Researcher: The target is a thioesterase domain-containing protein from Salinisphaera japonica, with this sequence: MHEPLLHSIDDVVDDFAWYIEHFADAGPRRLIYVGHSFGCYVAWAVQSAALRRAQLSSLEAELLVLACNTPLHLRENLLGETEFDKDSLQSSRHEWALSYLVRLNAIPAPILRDRRMLNIVVDAFLADITVADGLSFSCTELQISSPIISISARDDQATSEHERWREMTTGRTDHVVVSGGHFPAYDDLVPLWRQISHRL

The starting design is an 81-residue minibinder: MPVKIIIPHGPTAFLDVKNEDGDEEEFIPPREIIFELLDDGDLVAEVTAINVSDPDDVRRFRIRIDGDDGSVTITELPDDD

Where does it sit?

Modeller: Its first strand pairs with the target strand running from Arg30 to His36, while other strands and loops meet the surrounding helices. All structures and binding effects here are computed, not measured.

Researcher: Binder Ile6, in that first strand, touches target Phe16, Ile20 and Tyr33; binder Leu37, in the fourth, touches target Leu200. Do Ile6 to Met and Leu37 to Phe improve the design?

Modeller: It appears not; predicted binding worsens. Methionine adds target Tyr19, and phenylalanine adds target Ile196 and Ser197. These extra contacts don't explain the loss, and neither substitution can be blamed alone.

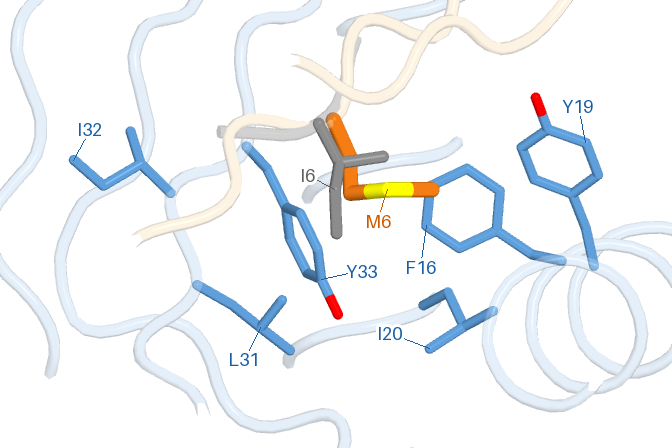
Ile6 to Met, old side chain gray and new orange, with target Phe16, Tyr19, Ile20 and Tyr33 in blue. Throughout, dashed lines are the polar contacts of just the one model drawn; the description keeps to bonds found in a majority of the models.

Researcher: Next door, Ile7 rests against target Val34 and Trp193. Would Ile7 to Met be expected to raise or lower binding relative to the start?

Modeller: Raise it, most likely, making this the current lead. Methionine keeps both contacts and reaches target Tyr186, while binder Pro8 gains a backbone hydrogen bond with target His36. The longer, flexible chain probably fits better among the aromatic rings.

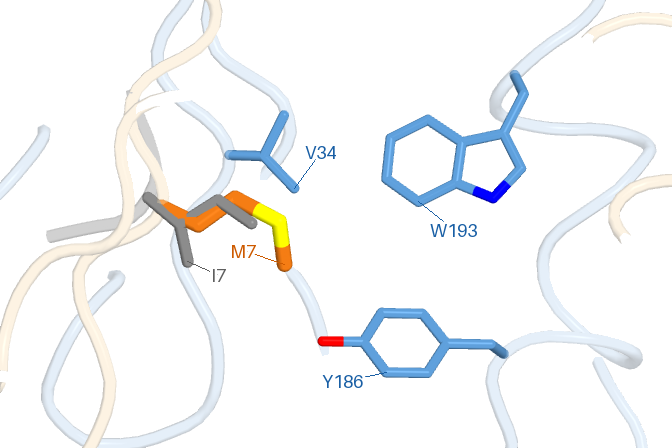
Ile7 to Met, with target Val34, Tyr186 and Trp193.

Researcher: In the fourth strand, Glu32 touches target Phe16 and Tyr19, near the target's negative Asp15. Should Glu32 to Asp keep, gain or lose binding?

Modeller: It is predicted to lose binding. Aspartate gives up target Phe16 and lies near both Glu3 and Asp15 of the target. Shortening the chain may sacrifice packing without relieving repulsion.

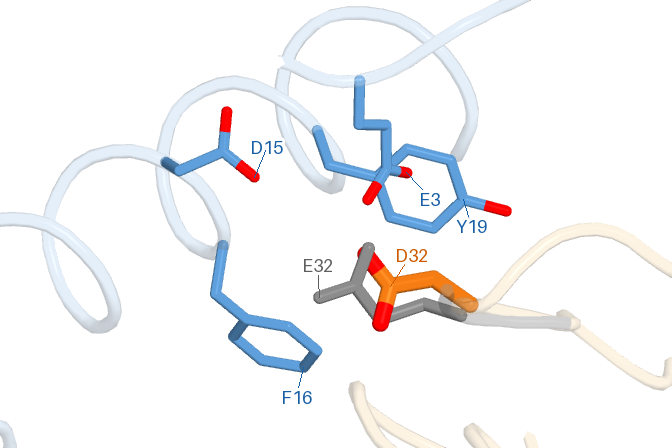
Glu32 to Asp, with target Glu3, Asp15, Phe16 and Tyr19.

Researcher: First-strand Pro8 contacts target Phe16, Gly35, Gly39 and Val42; seventh-strand Gly70 grazes target Asp187 and Val190. Do Pro8 to Ala and Gly70 to Asp make a weaker binder?

Modeller: Not weaker; stronger, in the prediction, so both join the current lead. Alanine loses target Phe16 and Gly35 but adds a backbone hydrogen bond with target Val34, plausibly through the amide hydrogen that proline lacks. Aspartate forms a salt bridge with target Arg194 and a hydrogen bond to target Ser197. Either or both could be responsible.

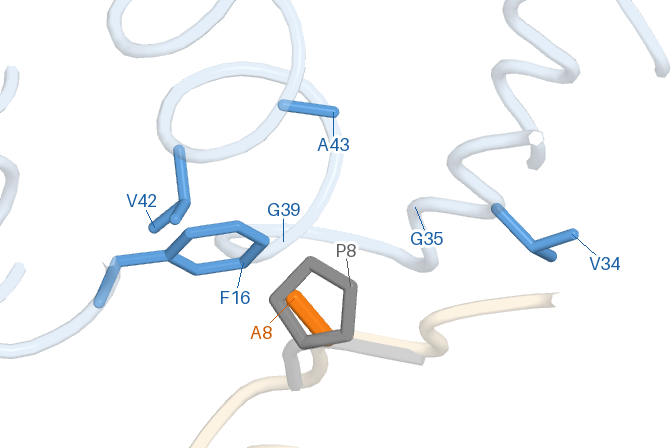
Pro8 to Ala, with target Phe16, Val34, Gly39 and Val42.

Researcher: First-strand Ile5 touches target Ile32, and binder Glu32 remains near target Asp15. Do Ile5 to Val and Glu32 to Ile enhance affinity over the current lead?

Modeller: No, predicted affinity is comparable, so the lead stays. Valine adds target Ile196. The new isoleucine keeps target Phe16 and Tyr19 without the charge, hinting that repulsion there costs little.

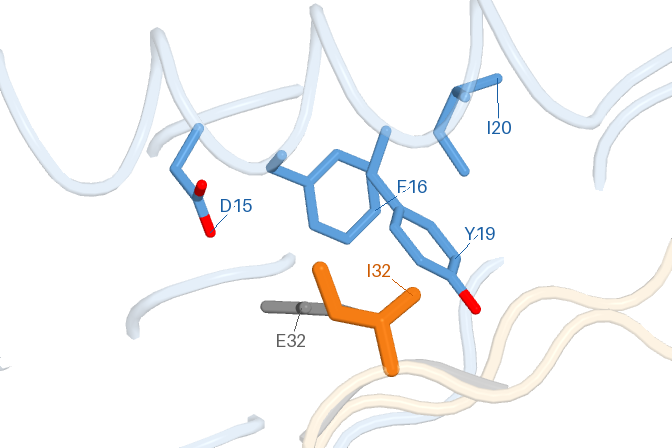
Glu32 to Ile, with target Asp15, Phe16, Tyr19 and Ile20.

Researcher: Val58, in the sixth strand, makes no lasting target contact. Does Val58 to Ile improve the binder?

Modeller: It appears not; modelled binding is about the same. Isoleucine also stays clear of the target, presumably the reason.

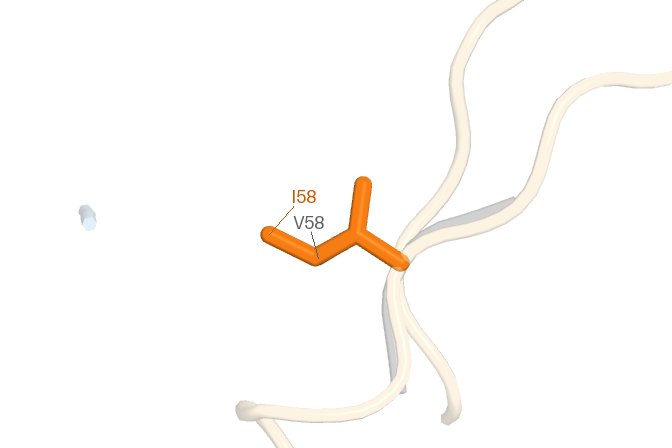
Val58 to Ile, with no target residue close enough to draw.

Researcher: Fourth-strand Ile34 lies against target Tyr19, Phe23 and Ala24. Would Ile34 to Leu raise or lower binding?

Modeller: Neither, by the prediction. Leucine loses target Ala24 but keeps both rings and makes a backbone hydrogen bond to target Tyr19. Either hydrophobic shape seems to suit this patch.

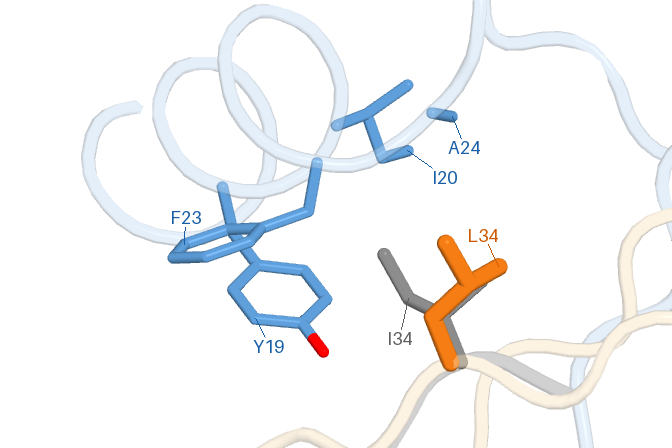
Ile34 to Leu, with target Tyr19, Ile20, Phe23 and Ala24.

Researcher: Glu26, in the third strand, leans on target Pro108. Does Glu26 to Gln keep, gain or lose binding?

Modeller: It is expected to keep it. Similar in size, glutamine makes the same contact, so the charge looks dispensable.

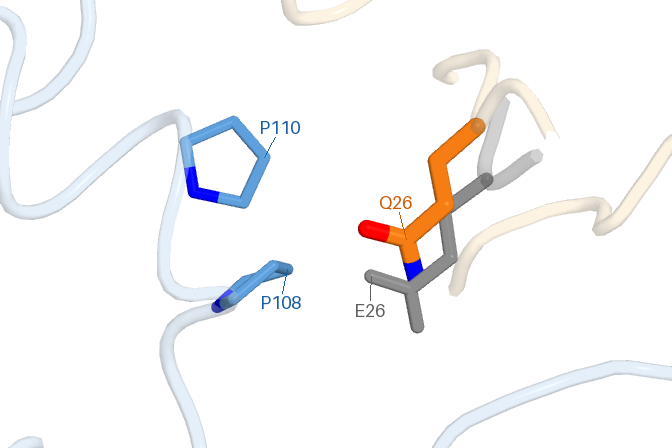
Glu26 to Gln, with target Pro108 and Pro110.

Researcher: Does pairing Ile5 to Val with Glu26 to Gln, beside target Ile32 and Pro108 respectively, weaken the binder?

Modeller: Not weaker, just equivalent in the prediction. Both contacts persist, and valine again adds target Ile196 without evident benefit.

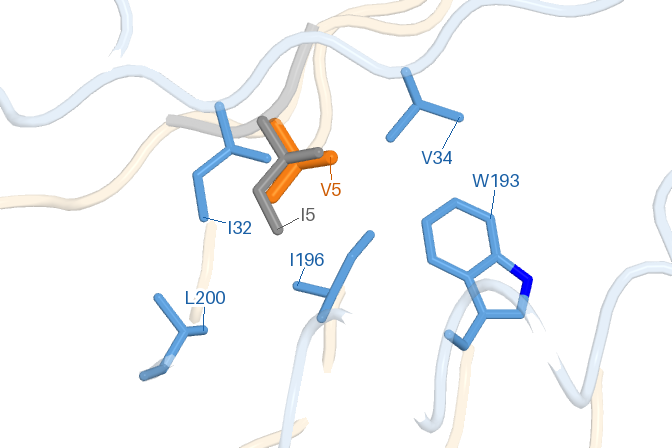
Ile5 to Val, with target Ile32, Val34, Trp193 and Ile196.

Researcher: The binder's loop residue Ala13 brushes target Tyr186, and its second-strand Asp16 lies near target Asp187. Do Ala13 to Phe and Asp16 to Asn enhance affinity?

Modeller: No, computed affinity is comparable. Phenylalanine meets target His36 and Tyr186, while asparagine removes a like-charge pairing and skims target Ala185. Both look helpful, so the contacts don't explain the result.

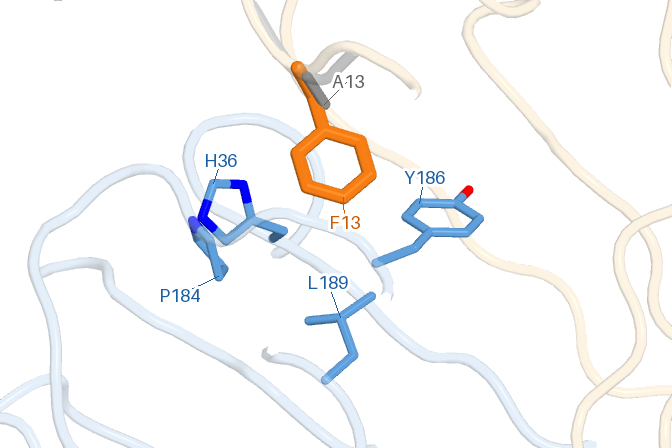
Ala13 to Phe, with target His36, Pro184, Tyr186 and Leu189.

Researcher: The binder's Met1 lies along target Pro28, Arg29 and Arg30. Is the design improved by Met1 to Leu, together with Glu26 to Gln beside target Pro108?

Modeller: It appears not; predicted binding holds level. Leucine loses only target Arg29, and glutamine keeps its contact. The chain's end probably tolerates some variation.

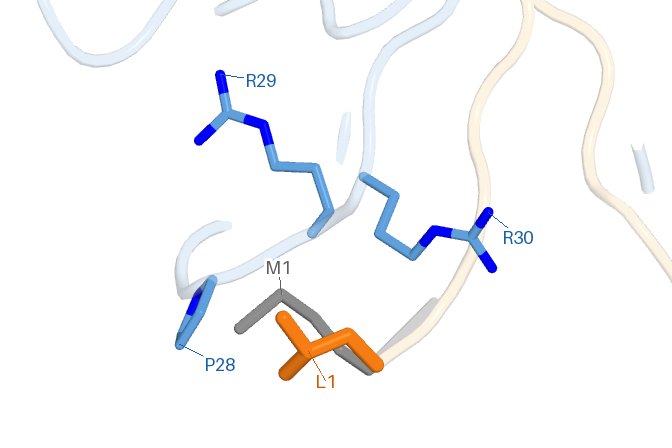
Met1 to Leu, with target Pro28, Arg29 and Arg30.

Researcher: Sixth-strand Ile65 touches target Trp193, and binder Ala13 just reaches target Tyr186. Would Ala13 to Val with Ile65 to Phe raise or lower binding?

Modeller: Neither is expected. Valine settles against target Tyr186, and phenylalanine touches target Leu189 and Trp193. Perhaps this surface is already adequately covered.

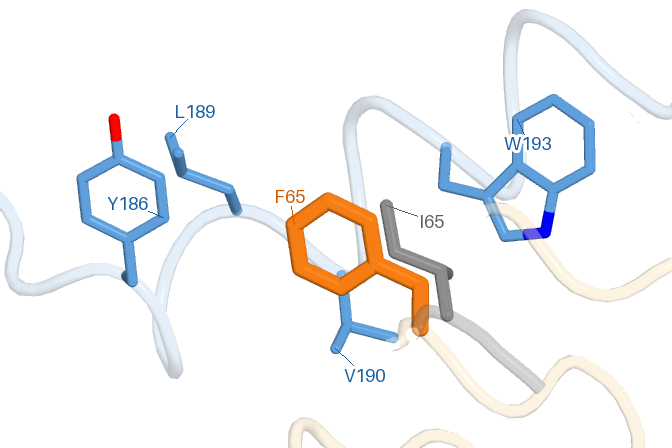
Ile65 to Phe, with target Tyr186, Leu189, Val190 and Trp193.

Researcher: Just past the first strand, binder His9 hydrogen-bonds to target Tyr186. Does His9 to Tyr keep, gain or lose binding?

Modeller: A loss is predicted. Tyrosine lacks that bond and only grazes target His36, Gly39 and Tyr186. Binder Leu15 and Ile33 also lose contact with Tyr186, suggesting that histidine helps hold this target ring in place.

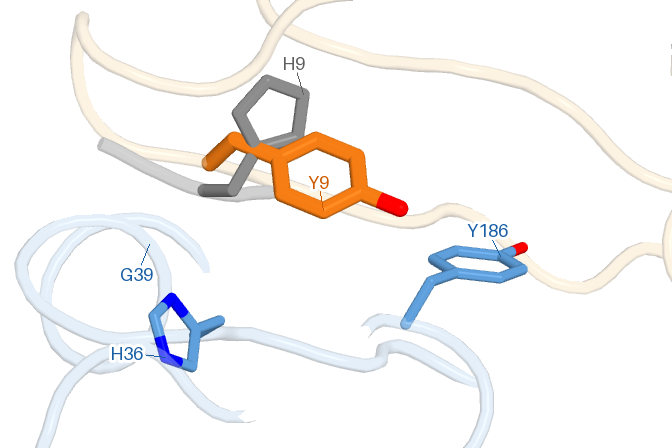
His9 to Tyr, with target His36, Gly39 and Tyr186.

Researcher: Binder Ile5 touches target Ile32, and binder Ala8 faces target Gly39 and Val42. Do Ile5 to Leu and Ala8 to Thr weaken binding?

Modeller: No, it is modelled as equivalent. Leucine adds target Val34, Trp193 and Ile196; threonine adds target Phe16 and retains the backbone bonds. Strand pairing may matter more here than extra packing.

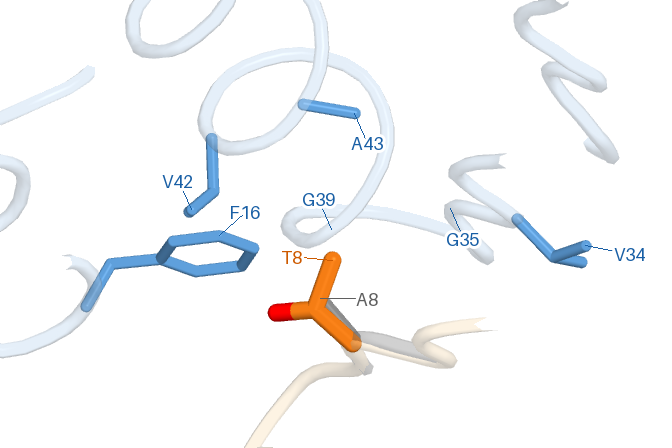
Ala8 to Thr, with target Phe16, Val34, Gly39 and Val42.

Researcher: Second-strand Leu15 rests on target Tyr186, and binder Glu32 on target Phe16 and Tyr19. Do Leu15 to Asp and Glu32 to Pro enhance affinity?

Modeller: No, predicted affinity is diminished. The new aspartate has no stable target contact. Proline keeps both aromatic contacts, but binder Ala8 loses its backbone bond with target His36. Lost hydrophobic cover, a strand distorted by proline, or both could be the cause.

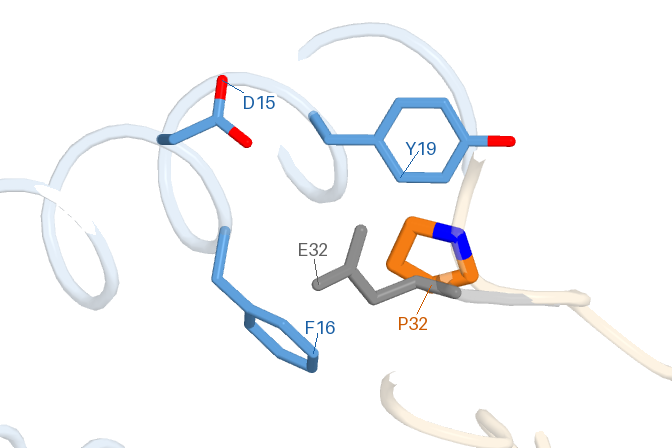
Glu32 to Pro, with target Asp15, Phe16 and Tyr19.

Researcher: Val52, in a binder loop, touches target Pro110 and Ile111. Is the design improved by Val52 to Ala, plus Glu32 to Phe beside target Phe16 and Tyr19?

Modeller: It appears not; computed binding is similar. Phenylalanine keeps both rings and adds packing with target Asp15 and Val42, while alanine loses target Pro110. The effects may cancel, or both be small.

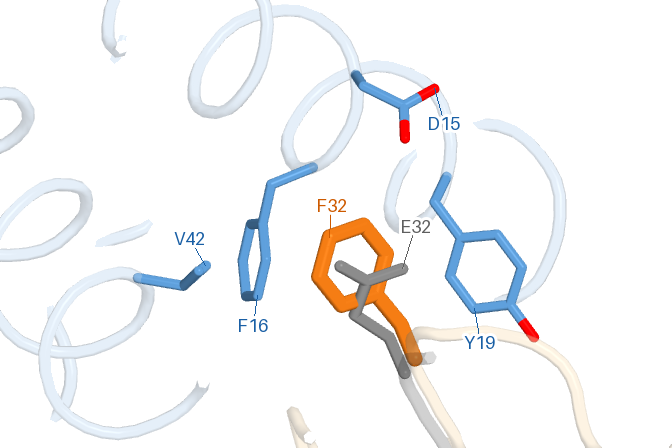
Glu32 to Phe, with target Asp15, Phe16, Tyr19 and Val42.

Researcher: Fifth-strand Thr48 has no persistent partner on the target. Would Thr48 to Asn raise or lower binding?

Modeller: Neither, according to the prediction. Asparagine finds no partner either, which probably explains it.

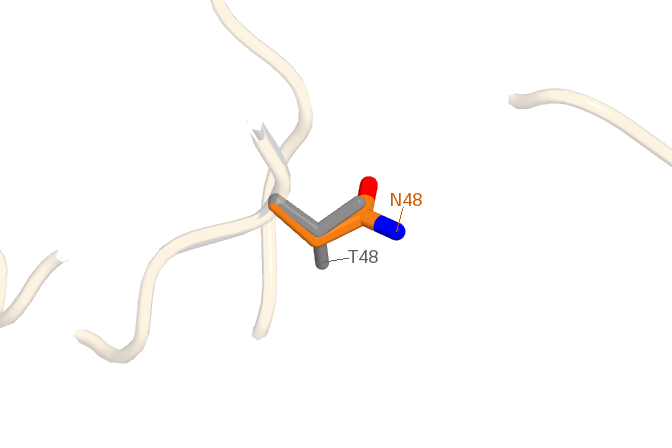
Thr48 to Asn, with no target residue near enough to show.

Researcher: Which design is best overall?

Modeller: The one carrying Ile7 to Met, Pro8 to Ala and Gly70 to Asp. Its interface is confidently modelled, and it is predicted to bind far better than the start: MPVKIIMAHGPTAFLDVKNEDGDEEEFIPPREIIFELLDDGDLVAEVTAINVSDPDDVRRFRIRIDGDDDSVTITELPDDD

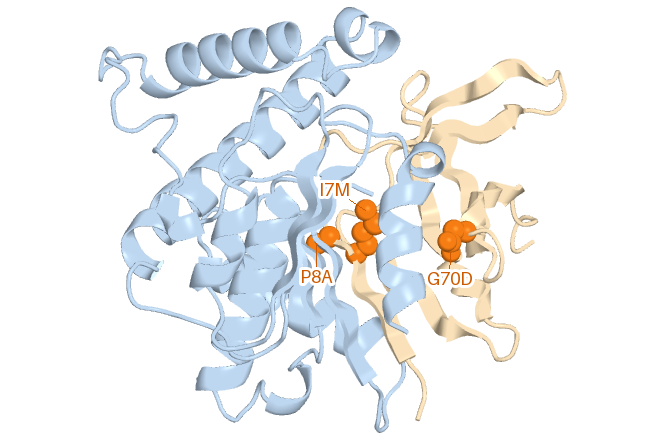
The final complex, target pale blue and binder pale orange, with the substituted side chains as orange spheres.

Researcher: What does this target want from a binder?

Modeller: The predictions favor a first strand paired with the target's backbone from Arg30 to His36, with isoleucine at binder position 6, methionine at 7, and alanine or threonine at 8. They favor keeping binder His9 and Leu15 against target Tyr186, and binder Asp70 opposite target Arg194, though its benefit is not separated from that of Ala8.

Binder position 32 seems to need a side chain reaching target Phe16 and Tyr19, such as glutamate, isoleucine or phenylalanine, while binder positions 5 and 34 accept similar aliphatic residues. Extra contacts alone bring no dependable gain. The predictions argue against tyrosine at binder position 9, aspartate at 32, and two pairs of substitutions: Ile6 to Met with Leu37 to Phe, and Leu15 to Asp with Glu32 to Pro.